How a Nanobody Meets the Sheet and Helix Face of a Dabb Family Protein

The surface this binder covers is formed by one helical stretch of the target, the edge strands beside it, and a loop that carries a lysine and a phenylalanine. It mixes greasy patches with charged ones: leucine and isoleucine lie close to glutamates, and arginines flank the strands. The target is a Dabb family protein from a Nitrospinota bacterium, and the sequence used may be only one domain of it. The binder is a nanobody, a single antibody domain that reaches its target mainly through three loops, CDR1, CDR2 and CDR3. Every structure and every outcome described here was computed, and no experiment has checked any of them.

Target sequence: MIRHVVLFKLKEGFGPEHGKRLADALTALKGSTGGLMVECETGLDVVRGGNSYDLALNTVFRSVGDLEKYRVHPEHKKVLELIGELCSTRCAVDYEIKAG
Starting nanobody sequence: QVQLQESGGGLVQAGGSLRLSCAASGSTDNIIVMGWYRQAPGKQRELVAHSTRSGRTYYADSVKGRFTISRDNAKNTVYLQMNSLKPEDTAVYYCNAAEIDERGYMENYWGQGTQVTVSS

The two are predicted to dock like this:
Amino acid sequence: MIRHVVLFKLKEGFGPEHGKRLADALTALKGSTGGLMVECETGLDVVRGGNSYDLALNTVFRSVGDLEKYRVHPEHKKVLELIGELCSTRCAVDYEIKAG
Amino acid sequence: QVQLQESGGGLVQAGGSLRLSCAASGSTDNIIVMGWYRQAPGKQRELVAHSTRSGRTYYADSVKGRFTISRDNAKNTVYLQMNSLKPEDTAVYYCNAAEIDERGYMENYWGQGTQVTVSS
């Protein structure tokens, strides 16, 4: 299985309400992408340290192939526009995990 | 690569109007957001307005009701109509284009800036 982790930083001028809007849109992708996501969790940062990003997405896919199907899914492309609107940057890591 | 060319800045009396224009050229297919930032002397650059490819708009509170952003997707051009200008609108205005792809690659492109000066 593949764990896909993404961290987002909001543009200056956007706050927790915008972060929640993005988190909700990302969480909705679990239901709207045809079962490609095994797990989907979002969370707004609560520590607010000097190196903190604002929002995390933590997802699991059965394979790299399913992750690639997710990336090109029409519903994901709609959320990409919202990410571009609200976020100044993102970073990601994708790594293997054991089934189960 | 994307290049941005701004025009339309200048000197205007308070209460007046200006229209800024910014054209994007180069590899423009993945530009999702275009907009305007401004930077006054001694201040941080701030977002003024932006427009998404689907037509969603954002305005800073300080300009709502006075500024209008519009976008011509076919020409990859964004416009900022600035009405009821105030001395506090004086700044260098920068065009910005934000690119994002389905793999999450993000890039921001900036124009060289155009000076807007509003005299009292």

Residues are numbered sequentially along each chain, not by an antibody scheme. In the starting model, Ile32 and Val33 of CDR1 lay against the target's Glu81, Gly84 and Glu85. In CDR2, Thr52 and Ser54 hydrogen-bonded to Glu81, Arg56 formed a salt bridge with Glu85, and His50 and Tyr58 touched Phe14 in the target's loop. In CDR3, Ile100 sat against Leu80 and Ile83, Arg103 formed a salt bridge with Glu68, and Met106 covered Cys87, Thr89 and Arg90. Each variant below was compared with the best design at that point.

The first variant combined H50D and T52V in CDR2 with D101S in CDR3. His50 had touched the target's Phe14 and Glu85, Thr52 had hydrogen-bonded to Glu81, and Asp101 had only grazed Leu80. Taken together, H50D, T52V and D101S were predicted to disfavor binding strongly, so the starting design stayed in place. Asp50 gained a salt bridge with the target's Lys11, but Val52 kept only its contact with Glu85, and the backbone hydrogen bond from Ser54 to Glu81 also disappeared. A likely contributor is that valine cannot hydrogen-bond to Glu81 through its side chain, though the three substitutions cannot be separated here.

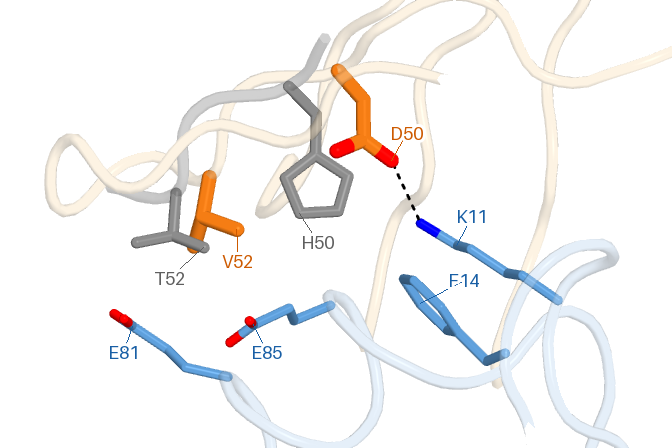
H50D and T52V in CDR2, with target residues Lys11, Phe14, Glu81 and Glu85; the old side chains are gray, the new ones orange and the target's residues blue. Here and below, any dashes link polar atoms that lie close in one sampled model; the description keeps to bonds found in a majority of the models.

The second variant carried Y58F, which removes one hydroxyl group from a CDR2 residue whose ring lay against the target's Phe14. Carrying Y58F, the binder was predicted to form an interaction with the target that matched that of the best design so far, and the substitution was not kept. Phe58 held the same contact with Phe14. The aromatic ring probably does the work here, since the hydroxyl made no recorded contact.

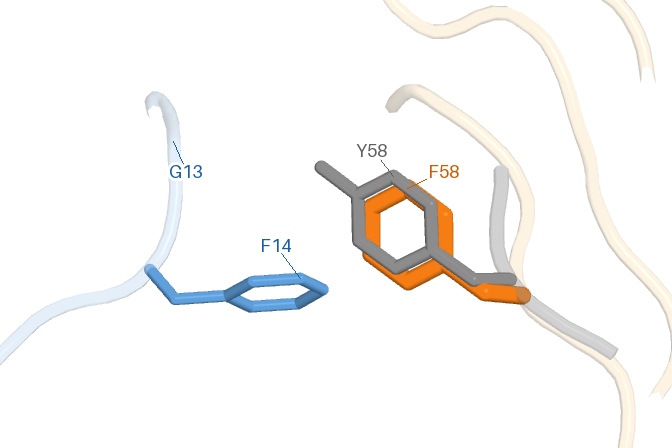
Y58F in CDR2, beside target residues Gly13 and Phe14.

The next variant joined Y58R in CDR2 to D101Y and G104M in CDR3. Tyr58 had contacted Phe14, while Asp101 and Gly104 had only light contact with Leu80 and Arg90. Under Y58R, D101Y and G104M, the predicted affinity of this binder moved plainly downward, and the best design so far was unchanged. Met104 did gain contacts with the target's His76, Leu80 and Arg90, but Tyr101 settled on nothing, and Arg103 lost its salt bridge with Glu68. Arg58 also sat near the target's Arg21, where two positive charges would be expected to repel. Which substitution cost the most remains unknown.

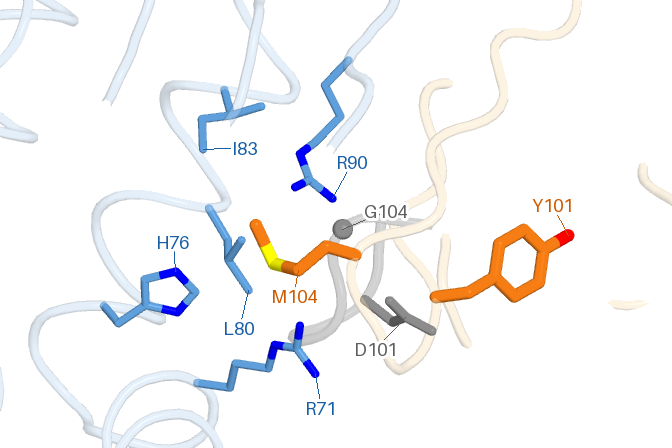
D101Y and G104M in CDR3, with target residues Arg71, His76, Leu80, Ile83 and Arg90.

E102I was then tried alone. Glu102, in CDR3, had rested against the target's Arg71. Regarding the target, the E102I variant was predicted to be as good a binder as the best design so far, which was retained. Ile102 still lay against Arg71, and nearby Arg103 now touched it too. Glutamate's charge appears to have added little here, perhaps because it was making no recorded salt bridge with that arginine.

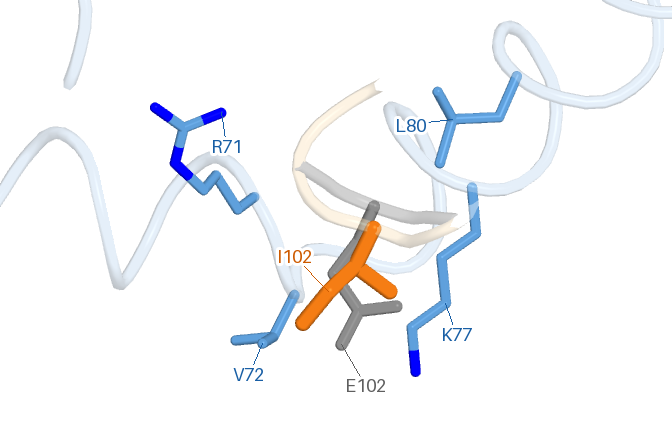
E102I in CDR3, near target residues Arg71, Val72, Lys77 and Leu80.

Three CDR3 substitutions followed in one variant: I100V, D101S and R103Y. Ile100 had filled a space against Leu80 and Ile83, Asp101 had grazed Leu80, and Arg103 had paired with Glu68 while its backbone hydrogen-bonded to Arg71. Computationally, the binder carrying I100V, D101S and R103Y bound comparably to the best design so far, and none of the three was carried forward. Val100 kept Leu80 but not Ile83, and Tyr103 kept only a contact with Arg71. Meanwhile, the backbone of Ser101 hydrogen-bonded to Arg90, and His50 reached Lys11. The gains may have offset the lost salt bridge.

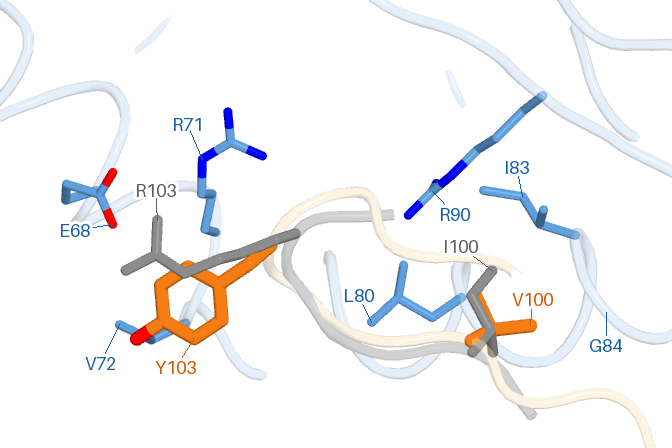
I100V and R103Y in CDR3, with target residues Glu68, Arg71, Val72, Leu80, Ile83, Gly84 and Arg90.

R53I tested a CDR2 position at the rim, where Arg53 had only brushed the target's Glu81. Taken on its own, R53I was predicted to be binding-neutral, and the best design so far kept its arginine. Ile53 brushed Glu81 just as lightly. With so little contact before or after, the side chain's charge probably had little influence.

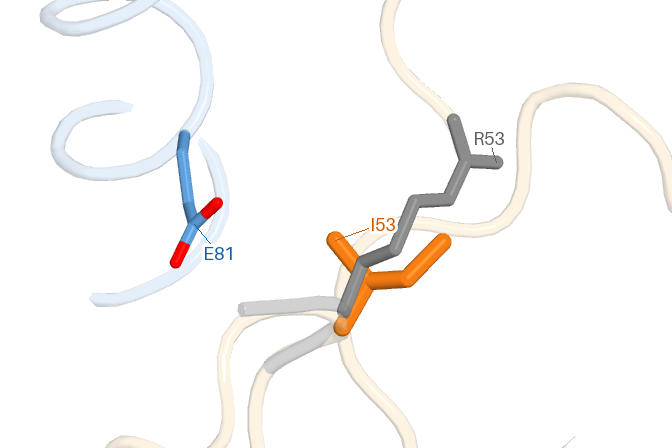
R53I in CDR2, beside target residue Glu81.

V33H changed a CDR1 residue whose small, greasy side chain had nestled against the target's Gly84 and Glu85. Carrying V33H, the binder was predicted to form an interaction with the target far weaker than that of the best design so far, so valine stayed. His33 made two new hydrogen bonds, one to Lys11 and one to the backbone of Gly84, yet Thr52 lost its hydrogen bond to Glu81. The bulkier, polar ring may have disturbed a close fit, which would show that added hydrogen bonds do not guarantee a gain.

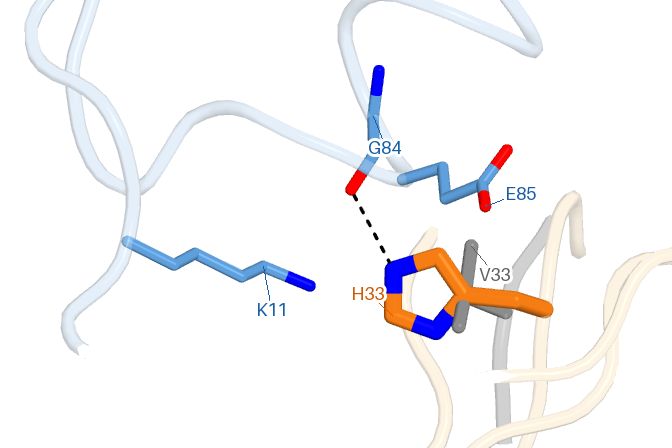
V33H in CDR1, with target residues Lys11, Gly84 and Glu85.

A98L enlarged a CDR3 side chain that had made no lasting contact with the target. Under A98L, the predicted affinity of this binder moved plainly upward, and this variant became the best design so far. Leu98 now lay against Gly84. Elsewhere, His50 gained a hydrogen bond and close contact with Lys11, and the backbone of Asp101 hydrogen-bonded to Arg90, while Leu47 in the framework let go of Phe14. The larger hydrophobic side chain probably filled space that alanine had left open.

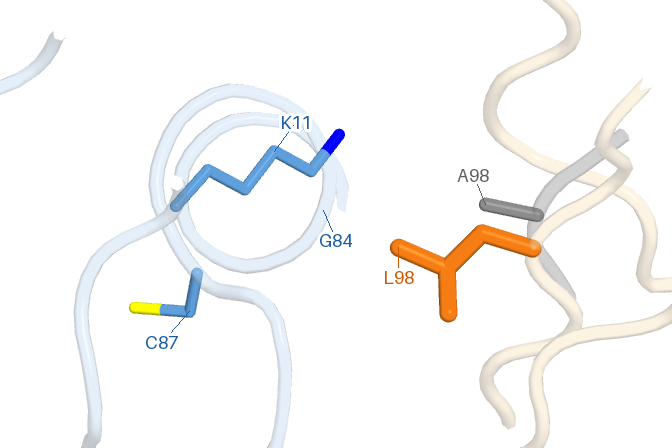
A98L in CDR3, with target residues Lys11, Gly84 and Cys87.

With Leu98 in place, H50N was tried. His50 was now hydrogen-bonded to Lys11 and also touched Phe14 and Glu85. Regarding the target, the H50N variant was predicted to be a plainly worse binder than the best design so far, and histidine was kept. Asn50 made only light contact with Lys11 and Glu85 and none with Phe14. Asparagine is smaller and lacks an aromatic ring, which plausibly explains the loss.

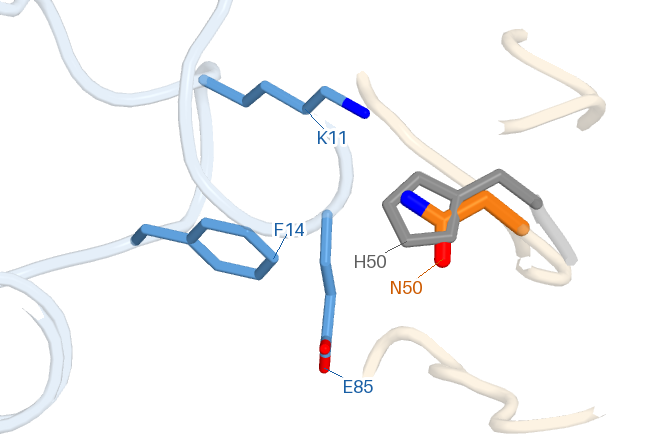
H50N in CDR2, with target residues Lys11, Phe14 and Glu85.

T52H placed a larger ring where Thr52 had hydrogen-bonded to Glu81 and touched Glu85. Computationally, the binder carrying T52H bound far less favorably than the best design so far, and the substitution was dropped. His52 kept every contact that threonine had made, and Arg53 even formed a salt bridge with Glu81. However, Ser54 lost both of its hydrogen bonds to Glu81, and Val33 came away from Gly84. The extra bulk may have pushed these neighbors out of place.

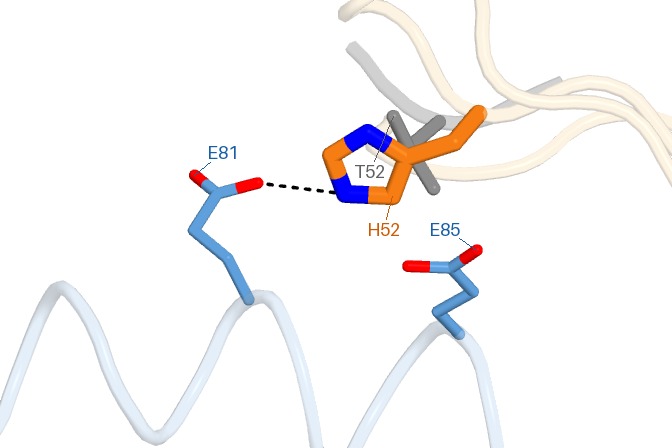
T52H in CDR2, with target residues Glu81 and Glu85.

S54G removed a CDR2 side chain that had hydrogen-bonded to Glu81, alongside a second hydrogen bond from the residue's own backbone. Taken on its own, S54G was predicted to be binding-neutral, and serine remained in the best design so far. Gly54 kept the backbone hydrogen bond. That surviving link may be enough at this position.

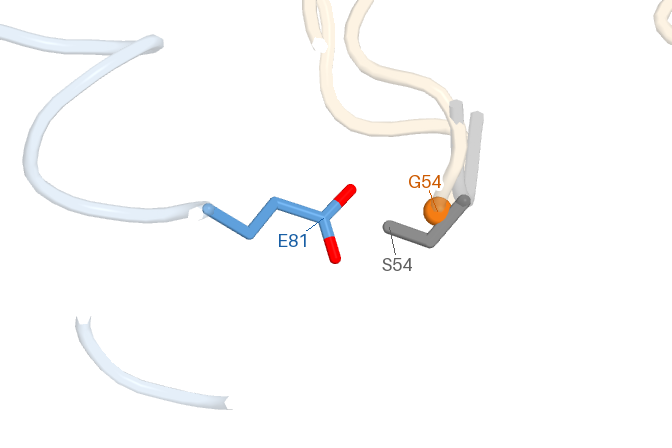
S54G in CDR2, beside target residue Glu81.

The next variant combined I32L in CDR1, R53L in CDR2 and Y105F in CDR3. Ile32 had rested against Glu81, while Arg53 and Tyr105 had only skimmed Glu81 and Arg90. Carrying I32L, R53L and Y105F, the binder was predicted to form an interaction with the target that matched that of the best design so far, which did not change. Leu32 shifted to Leu80, Ile100 moved from Leu80 to Arg90, and the other two positions still made only light contact. One greasy contact seems to have been exchanged for another.

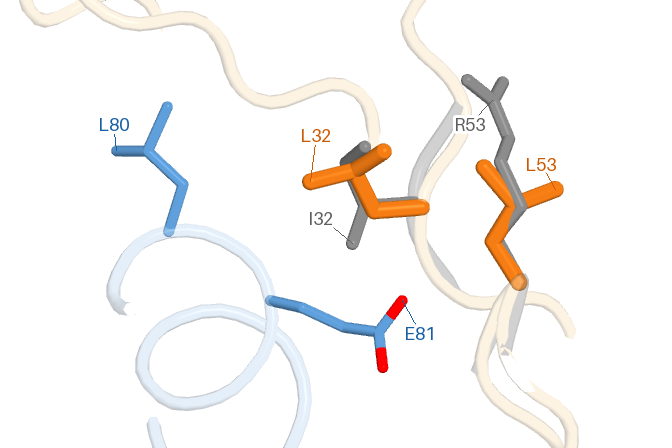
I32L in CDR1 and R53L in CDR2, with target residues Leu80 and Glu81.

I32L was also tested alone, again replacing an isoleucine that lay against Glu81. Under I32L, the predicted affinity of this binder did not move, and isoleucine was kept. Leu32 touched both Leu80 and Glu81, and Ile100 again traded Leu80 for Arg90. The two side chains are similar in size and greasiness, which fits the even result.

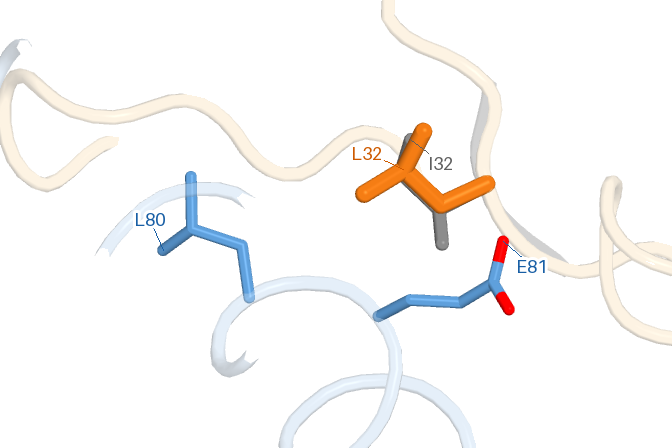
I32L in CDR1, with target residues Leu80 and Glu81.

G104D gave a side chain to a CDR3 glycine that had only skimmed Arg90. Regarding the target, the G104D variant was predicted to be a plainly better binder than the best design so far, and it took that place. Asp104 formed salt bridges with Arg71 and Arg90, added a backbone hydrogen bond to Arg90 and touched Ala92. It also came near Asp94, a like charge. Attraction to two arginines probably outweighed that repulsion.

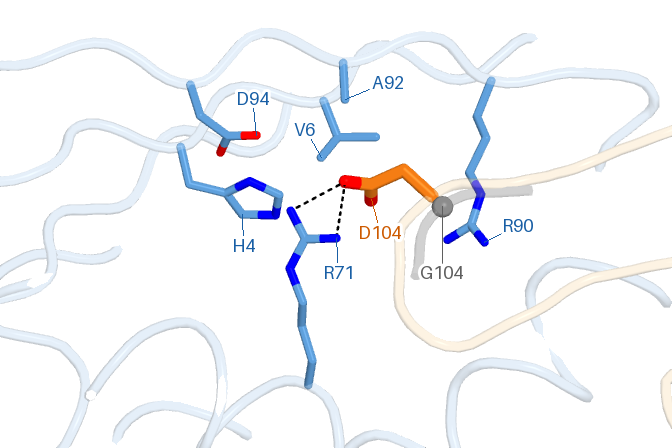
G104D in CDR3, with target residues His4, Val6, Arg71, Arg90, Ala92 and Asp94.

The following variant joined R56K and Y58N in CDR2 to N108R in CDR3. Arg56 had formed a salt bridge with Glu85, Tyr58 had lain against Phe14, and Asn108 had hydrogen-bonded to the backbone of Ser88. Computationally, the binder carrying R56K, Y58N and N108R bound far less favorably than the best design so far, which stood. Lys56 kept the salt bridge, but Asn58 lost Phe14, and Arg108 touched Ser88 without the hydrogen bond. Losing the aromatic ring at position 58 may have contributed, but the effects were not separated.

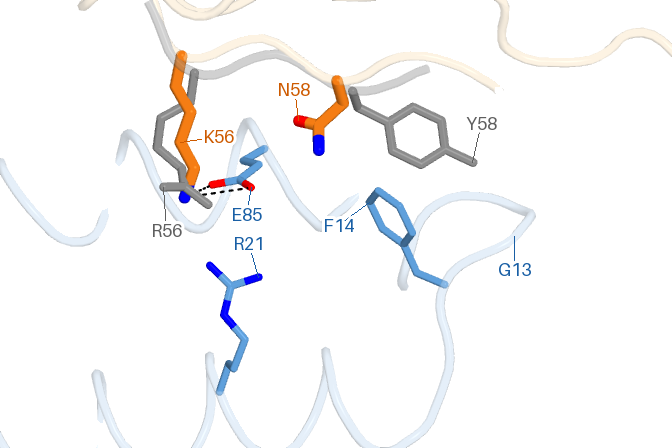
R56K and Y58N in CDR2, with target residues Gly13, Phe14, Arg21 and Glu85.

Another variant combined I32K in CDR1 with I100V and R103Y in CDR3. Ile32 had touched Glu81, Ile100 had lain against Leu80 and Ile83, and Arg103 had formed a salt bridge with Glu68 and contacts with Arg71. Taken together, I32K, I100V and R103Y were predicted to favor binding plainly, and this variant became the best design so far. Lys32 lay against Leu80 and Glu81, Val100 kept both of its partners, and Tyr103 hydrogen-bonded to Glu68 while still touching Arg71. Lysine's positive charge near Glu81 may have helped, but the contributions cannot be separated.

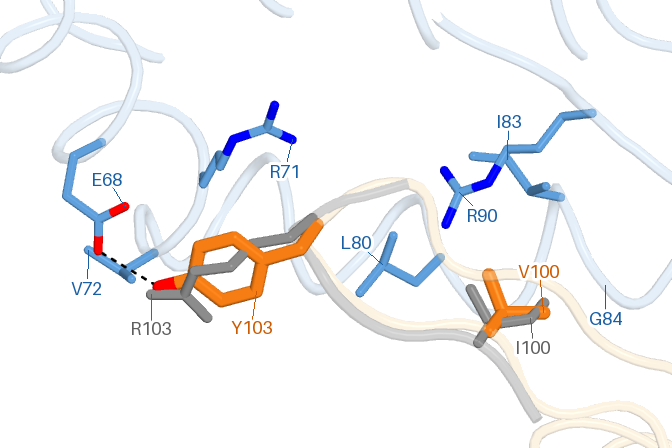
I100V and R103Y in CDR3, with target residues Glu68, Arg71, Val72, Leu80, Ile83, Gly84 and Arg90.

That variant was the best design overall. It carried I32K, A98L, I100V, R103Y and G104D, and it was predicted to bind far better than the starting nanobody.

Final nanobody sequence: QVQLQESGGGLVQAGGSLRLSCAASGSTDNIKVMGWYRQAPGKQRELVAHSTRSGRTYYADSVKGRFTISRDNAKNTVYLQMNSLKPEDTAVYYCNALEVDEYDYMENYWGQGTQVTVSS

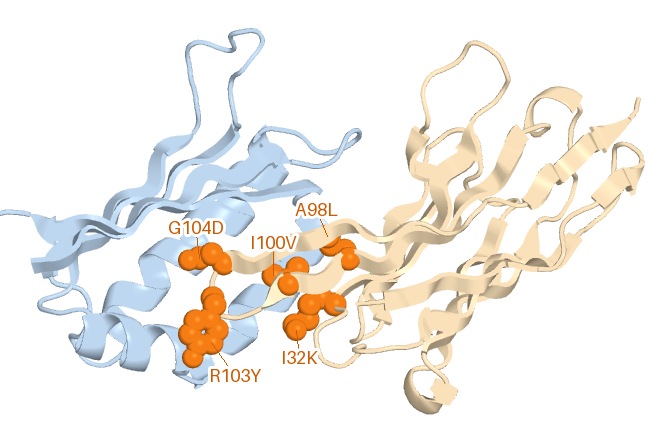
The whole final complex, with the target in pale blue, the binder in pale orange and the side chains that differ from the start shown as orange spheres.

Taken as a whole, the predictions favor a binder that matches this target's mixed surface patch by patch. Near Gly84, they favor compact, greasy side chains: valine at position 33, where histidine fared badly, and leucine at position 98, where alanine left a contact unused. Against Leu80 and Ile83, valine or isoleucine at position 100 seems suitable. Position 32 is more forgiving, since isoleucine and leucine were equivalent and lysine appeared in an improved combination.

Around Glu81, the predictions favor a small side chain at position 52 that can hydrogen-bond, as threonine does. Histidine there was costly despite keeping that bond, and valine belonged to a poor combination. Ser54 seems to matter mostly through its backbone. Near Lys11 and Phe14, histidine at position 50 was preferred to asparagine, and an aromatic residue suits position 58, where tyrosine and phenylalanine were equal; arginine and asparagine appeared there only in weaker combinations.

By Arg71 and Arg90, an acidic side chain at position 104 is the clearest charged feature to keep. Position 103 can meet Glu68 with either arginine or tyrosine, and position 102 tolerated the loss of its charge. Arg56 and Asn108 make sensible contacts with Glu85 and Ser88, but their importance was never isolated. The main things to avoid are bulk that disturbs the close fit around Gly84 and Glu81, the loss of the ring facing Phe14, and judging a substitution only by the new bonds it makes.